A proline in a loop of the target, a GAD-like domain-containing protein from Oscillospiraceae, offers a rigid nonpolar ring to an approaching binder. Nearby lie several leucines and a helix bearing acidic side chains.

Target sequence: MLFDRFEQDQEASRELCVQYNSILPPALLNAWQTYGFGSLLNGYLKMINPEEYQALLQESYVLSSTAVPIFVTAFADILTWEKGRYIRIVKYKDGVFEGVAAGFDFFWNDLADGVFDTAHFEIPIYEAAVKKWGQLQFDECFGYTPLLGLGGSRNADHLRKVKIKEHIDLITQAVGKVGA

Starting minibinder, 72 residues: MKKKKKKKKLKNLKKLIKVVEKLAEKNGGRLSDAEVDQLLEQLKAIAKGVDDDSLDFVEELRKKINKYRKKK

This is the structural model for those sequences.
């Protein structure tokens, strides 16, 4: 089961859940209430507090005004709930954003079934990185060093553990907002 | 081939300088340990195998990055 090995980082306050009740899908808010914020998929996917990432998203993603950041991947990509309808992934390392799903109705099942593993999540590279560098803390990601935009190669040997927010900020200053 | 690779490394080093300056300005002239360590790792990786002509440039950037580190 997707949440059987959930690693909680922080509880989601009732006030926060009320604040997002008319904005986010009920299935996501139910997970916030039940499990809080934390890590899924053996540390690959982090269910995050949007309040902690919204300002960063504003500075780093051109469609941020209609987007709520809801997950962060092990590569510091941000999954967003956009326009009350879409899940997108903002791939900072690649400088692109992509559609993931139209709605949340199947999202938990699709995560559990590995639907996104090769298309959006690059799970094989993640698994290699964990084997080489160890598990991530909740605030850590694997960042390419050098950045792909600064001449780096897409290779697990070139990944390093770095802090998520600082890594996104570095990429944004180096290559600009995603979508620009 | 050597000249093309050298020019690309220098371009990327110059980009990193601009990034360091932008990050420092955004943060009031000081950078956290996480920011500095990440920038130093980026510098080390980009600068791998640079020739002597670029070595002074690399060392000046290393000093600049460390100068921005917040004191404990």

All structures and binding outcomes here are computed, and none has been measured. Every replacement is made in the binder, and the parent sequence is the best design so far.

Trial 1 puts leucine in place of Glu35, a helix 2 residue lying against target Glu166 and close to the like charge of Asp169. The predicted direction for binding is upward. Leu35 keeps the Glu166 contact and binder Leu39 reaches target Leu170, although binder Gln38 loses a hydrogen bond to the Glu166 backbone. Removing an acid from an acidic patch probably relieves repulsion. Leu35 is carried forward.

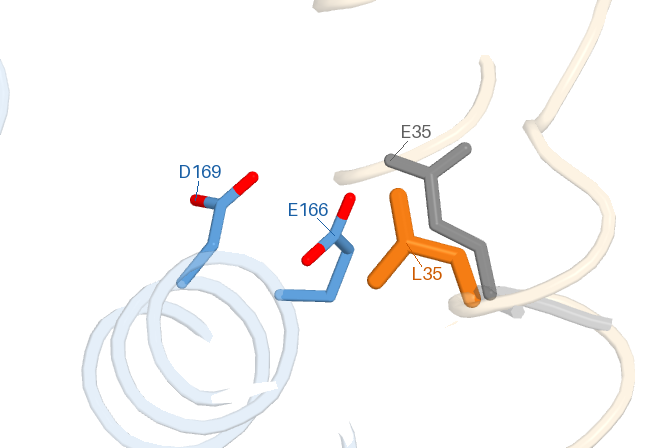
Leucine in place of Glu35 near target Glu166 and Asp169, with the old side chain gray, the new one orange and target residues blue. Throughout, dashed lines are the polar contacts of just the one model drawn; the discussion ignores those that don't recur across predictions.

Trial 2 changes helix 1, with glutamine in place of Lys15, threonine in place of Val19 and histidine in place of Asn27. Lys15 touches target Leu150, Val19 touches Gln173 and Ala174, and Asn27 has no steady partner. Versus the parent sequence, this variant is predicted to be the stronger binder. The existing contacts persist, while Gln15 hydrogen-bonds to the target's Ala174 backbone and His27 to Asp169. Either bond could help, but the effects are not separated. All three replacements stay.

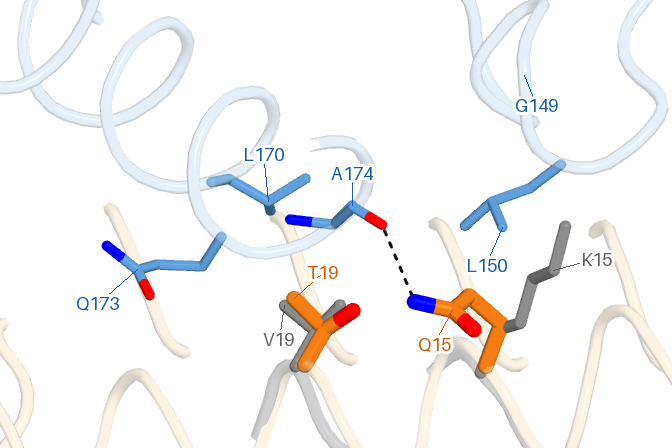
Threonine in place of Val19 and glutamine in place of Lys15, with target Leu150, Gln173 and Ala174.

Trial 3 tests tyrosine in place of Lys22, which rests on target Gln173 from helix 1. The computed binding call is a loss. Tyr22 touches the same residue and finds no new partner. A flexible, positive side chain may better suit this acidic neighborhood.

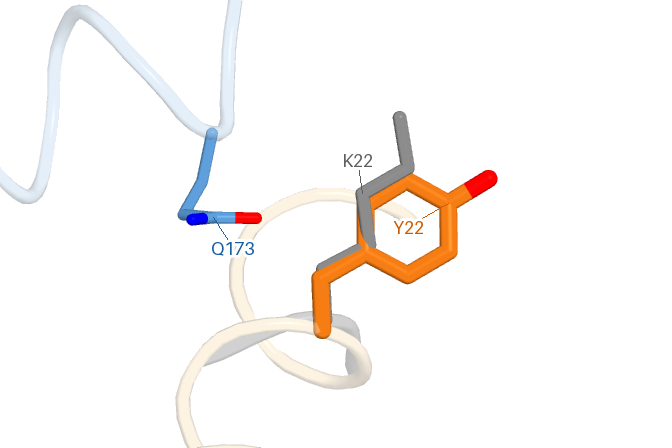
Tyrosine in place of Lys22 beside target Gln173.

Trial 4 combines glutamate in place of Lys8, asparagine in place of Gln42 and glycine in place of Ala45. Lys8 has no steady contact. In helix 2, Gln42 hydrogen-bonds to the backbone of target Tyr144 and Leu147 and lies along Thr145 to Leu147, while Ala45 covers Thr145 and Pro146. The modelled outcome is a destabilized complex. Glu8 remains unengaged, Asn42 keeps only the Leu147 bond, and Gly45 grazes Pro146, suggesting a weaker grip on the loop.

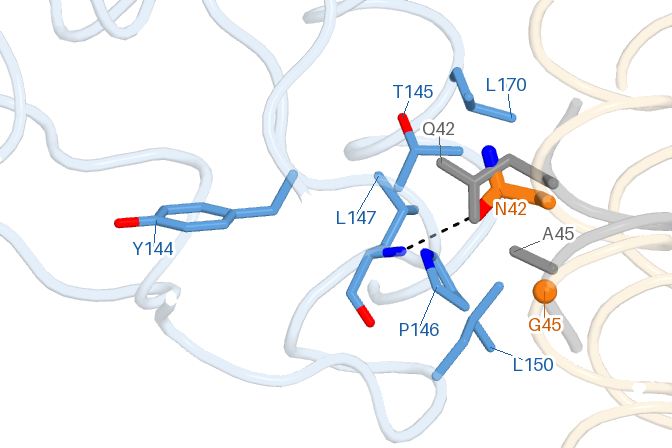
Asparagine in place of Gln42 and glycine in place of Ala45, beside target Tyr144 to Leu147.

Trial 5 has threonine in place of Lys26 and serine in place of His27. Lys26 forms salt bridges with target Glu59 and Asp169, and His27 also bonds to Asp169. Predicted binding moves downward. Neither new residue holds a steady contact, probably because short, neutral side chains cannot reach or complement these acids.

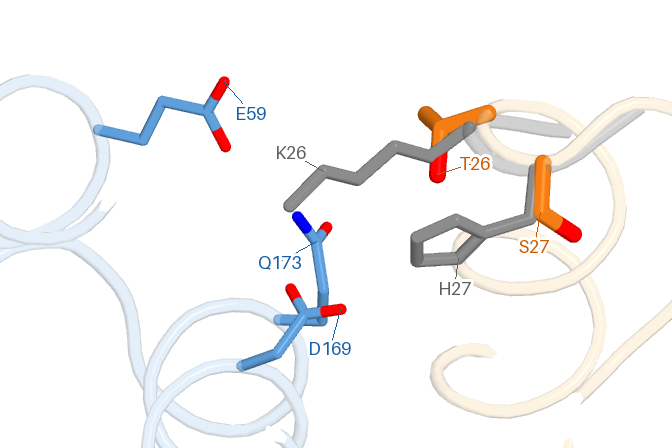
Threonine in place of Lys26 and serine in place of His27, with target Glu59, Asp169 and Gln173.

Trial 6 takes asparagine in place of Gln42 alone, at the position bonded to the backbone of target Tyr144 and Leu147. This variant is expected to bind more weakly than the parent sequence. Asn42 touches Pro146 and bonds to Leu147 but loses Tyr144. One methylene shorter, its amide apparently cannot span both sites, which could suffice to explain trial 4.

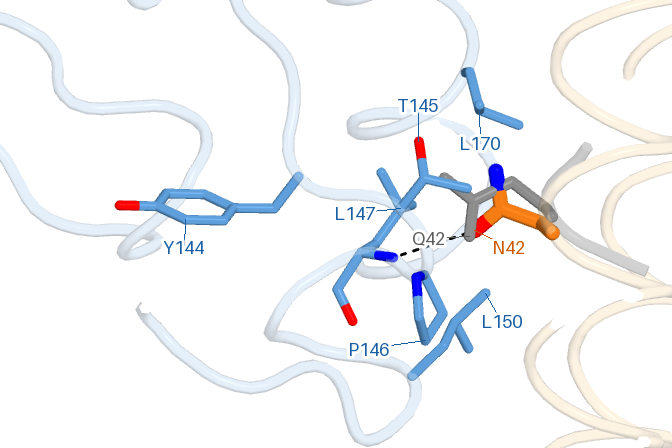
Asparagine in place of Gln42, with target Tyr144 to Leu147.

Trial 7 brings valine in place of Leu23, phenylalanine in place of Leu35 and glutamate in place of Gln42. Leu23 contacts target Asp169 and Gln173, Leu35 contacts Glu166 and Leu170, and Gln42 holds the loop backbone. The computed call is a large loss. No reliable bound arrangement emerges, so new contacts cannot be read. Glutamate lacks glutamine's side-chain hydrogen-bond donor, but the two size changes may also matter.

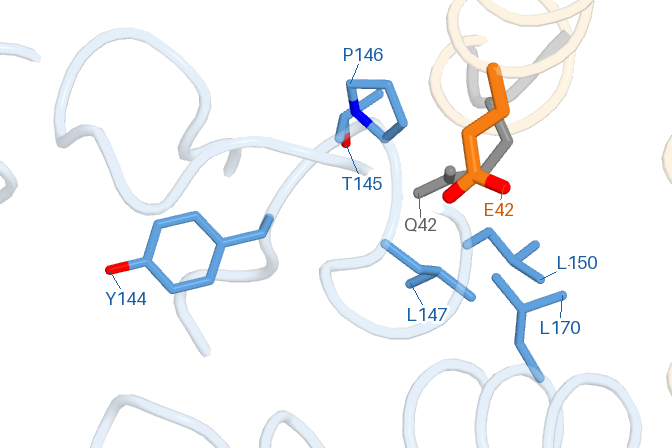
Glutamate in place of Gln42, with target Tyr144 to Leu147.

Trial 8 sets proline in place of His27, the helix 1 partner of target Asp169. The replacement is predicted to destabilize the complex. Pro27 has no steady contact, though binder Gln38 now touches target Glu166. Proline cannot donate the lost hydrogen bond and may distort the helix.

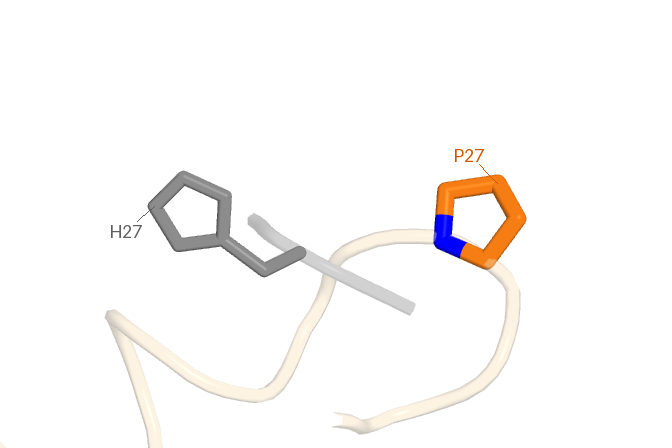
Proline in place of His27, with the old binder laid onto the new pose and no target residue close enough to draw.

Trial 9 pairs valine in place of Gln15 with asparagine in place of Ser32. Gln15 touches target Leu150 and bonds to the Ala174 backbone, while Ser32, in a binder loop, only brushes Glu166. Computed binding shifts upward. Val15 keeps just the Leu150 contact, Asn32 lies against Glu166 and hydrogen-bonds to it, and binder Leu23 gains target Leu170. Asparagine's greater reach plausibly helps. Both replacements join the parent sequence.

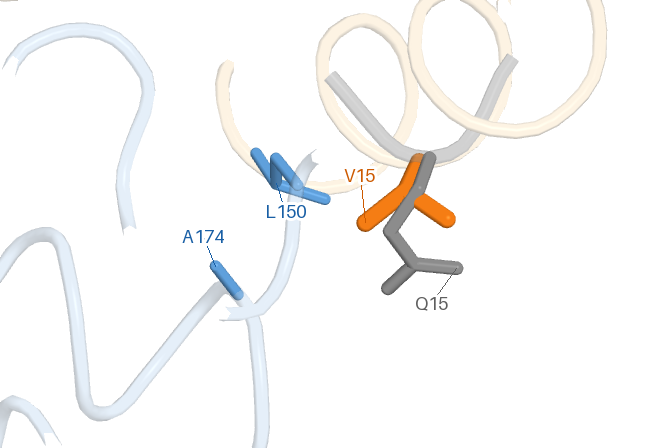
Valine in place of Gln15, with target Leu150 and Ala174.

Trial 10 alters helix 2, with arginine in place of Asp37, leucine in place of Glu41 and glycine in place of Ala45. Asp37 has no steady partner, Glu41 skims target Thr145, and Ala45 covers Thr145 and Pro146. The variant is predicted to be a much weaker binder. Yet Arg37 bonds to the target's Lys161 backbone, Leu41 meets Thr145 and Arg160, and further contacts appear elsewhere. Gly45 barely reaches Pro146 and may loosen the helix, but the contacts alone do not explain so large a drop.

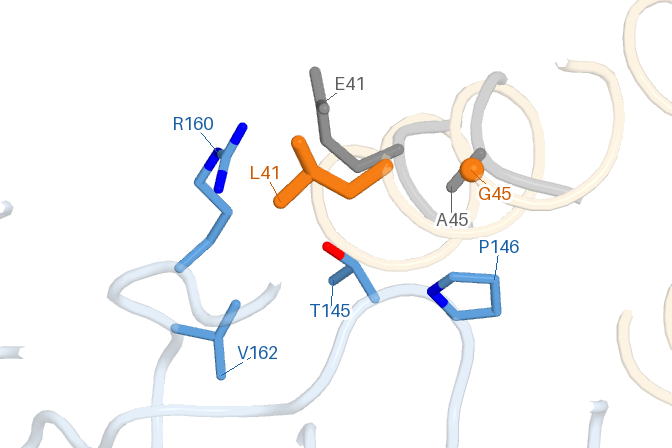
Leucine in place of Glu41 and glycine in place of Ala45, with target Thr145, Pro146 and Arg160.

Trial 11 tries threonine in place of Ile46, which sits on target Pro146 and Leu150 from helix 2. The predicted binding call is essentially no change. Thr46 only grazes Pro146, but binder Gln42 adds a hydrogen bond to target Thr145, perhaps compensating. Ile46 is retained.

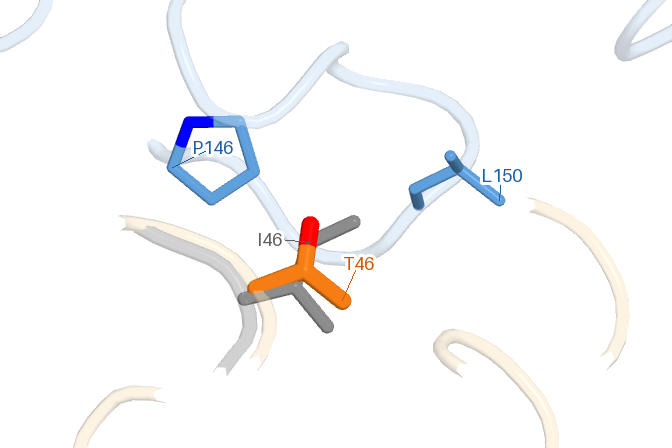
Threonine in place of Ile46, with target Pro146 and Leu150.

Trial 12 introduces leucine in place of Asn12, aspartate in place of Thr19 and arginine in place of Gln42. Asn12 bonds to the backbone of target Leu150, Thr19 touches Gln173 and Ala174, and Gln42 grips the loop. The modelled complex is strongly destabilized, with no trustworthy pose. Losing the Asn12 bond, adding an acid or crowding the loop with arginine could each contribute.

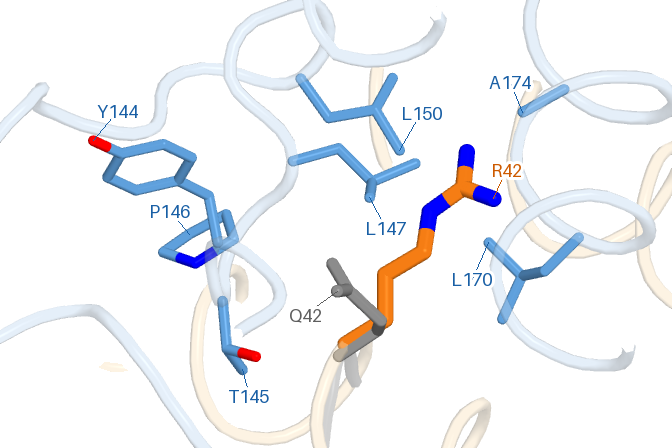
Arginine in place of Gln42 near target Tyr144 to Leu147, with the variant laid onto the earlier design's pose.

Trial 13 uses glutamine in place of Val15, which touches target Leu150, and alanine in place of Val58, a helix 3 residue with no steady target contact. The predicted direction is sharply downward. Gln15 keeps Leu150 and regains the Ala174 backbone bond, and Ala58 stays off the target, so the contacts offer no explanation. The smaller alanine might weaken the binder's own packing.

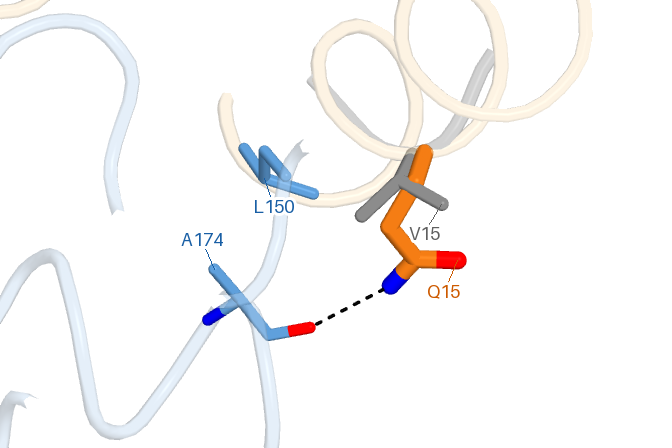
Glutamine in place of Val15, with target Leu150 and Ala174.

Trial 14 places valine in place of Glu41, which lightly touches target Thr145. Against the parent sequence, weaker binding is expected. Val41 makes fuller contact with Thr145, so packing does not account for the result. As in trial 10, a helix-friendly acid is removed near target Arg160, possibly costing some electrostatic attraction.

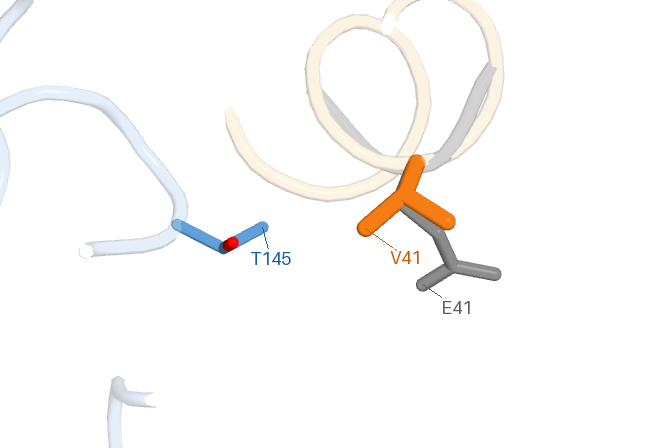
Valine in place of Glu41 beside target Thr145.

Trial 15 isolates glutamine in place of Val15, the neighbor of target Leu150. The computed call is about no change, and Val15 stays. Gln15 touches Leu150 and bonds to the Ala174 backbone without evident benefit. This points to Asn32 for the predicted gain in trial 9, and to Ala58, alone or together with Gln15, for the loss in trial 13.

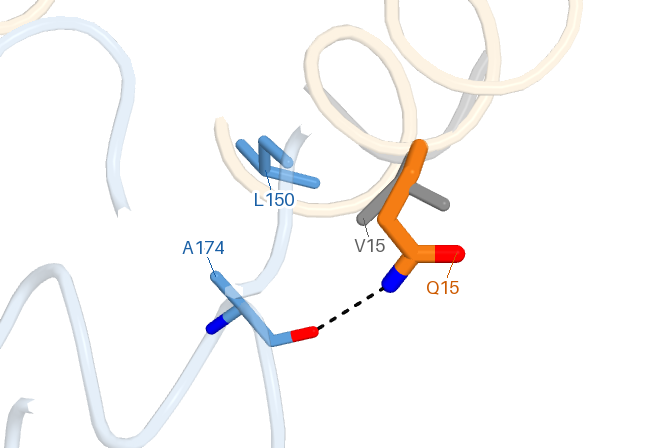
Glutamine in place of Val15 on its own, with target Leu150 and Ala174.

Trial 16 combines valine in place of Gln38, leucine in place of Glu41 and glycine in place of Ala45. Gln38 lies among target Val162, His167 and Leu170 and hydrogen-bonds to His167. Glu41 skims Thr145, and Ala45 covers Thr145 and Pro146. The prediction is a greatly destabilized complex. Val38 loses His167, Leu41 meets Arg160, and Gly45 hardly touches Pro146. Binder Leu23 and Leu39 leave target Leu170, while Gln42 trades Thr145 for it. Helix 2 probably seats less well, though no single replacement can be blamed.

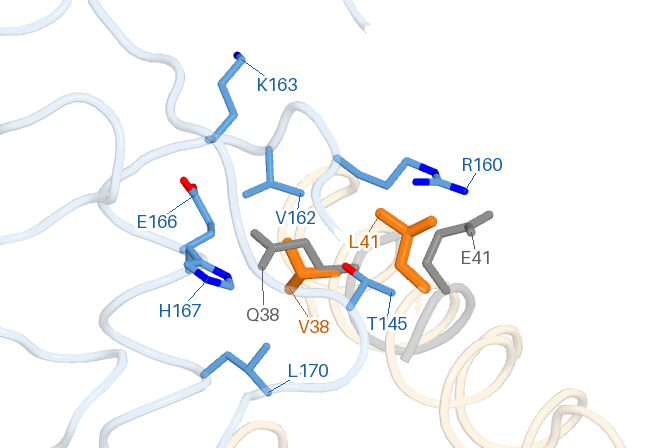
Valine in place of Gln38 and leucine in place of Glu41, with target Thr145, Arg160, Val162, His167 and Leu170.

Trial 17 has arginine in place of Lys22, glutamate in place of Leu35 and glutamate in place of Gln42. Lys22 bonds to the backbone of target Gln173, Leu35 rests on Glu166, and Gln42 holds the loop. Predicted binding falls steeply, and the binder cannot be placed with confidence. Restored repulsion at position 35 and a missing donor at 42 are plausible causes, neither isolated here.

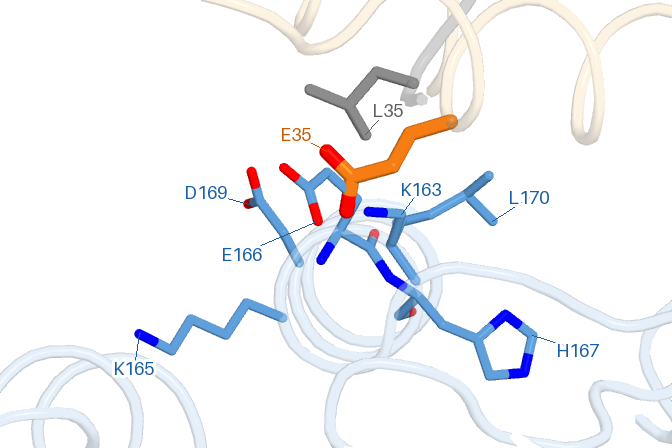
Glutamate in place of Leu35 near target Glu166 and Asp169, with the variant laid onto the earlier design's pose.

The best design is the trial 9 variant, carrying Val15, Thr19, His27, Asn32 and Leu35. It is predicted to bind far better than the start, with a confidently modelled interface.

Final sequence: MKKKKKKKKLKNLKVLIKTVEKLAEKHGGRLNDALVDQLLEQLKAIAKGVDDDSLDFVEELRKKINKYRKKK

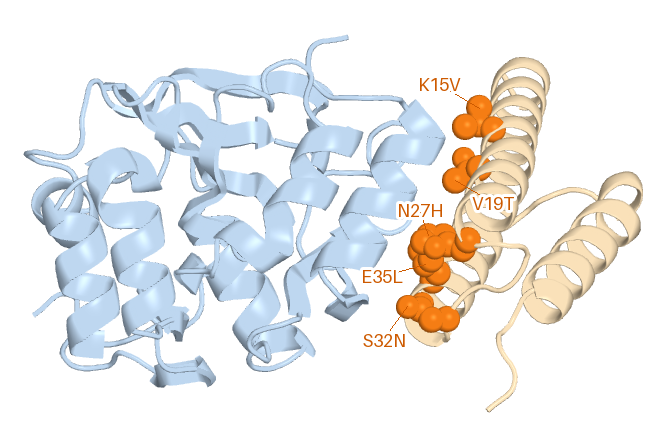
The final complex, target pale blue and binder pale orange, with side chains that differ from the start as orange spheres.

The predictions favor a binder that grips the target's Pro146 loop and complements its acidic helix. At the loop, they favor glutamine at binder position 42, long enough to bond to two backbone sites, with Ala45 against the proline. Binder Asn12 bonds to the backbone of target Leu150, while position 15 tolerates valine or glutamine and position 46 isoleucine or threonine. Around target Glu59, Glu166 and Asp169, they favor positive or hydrogen-bonding side chains (Lys26, His27 and Asn32) and uncharged leucine at 35. Binder Thr19 and Lys22 meet target Gln173, Gln38 bonds to His167, and Leu23 and Leu39 cover Leu170.

The predictions disfavor an acid at 35, tyrosine at 22, proline at 27, shortening 26 and 27 together, and exchanging Gln42 or Glu41. Glycine at 45 and alanine at 58 are suspect, although each appears only in combination. Extra contacts alone do not ensure better predicted binding.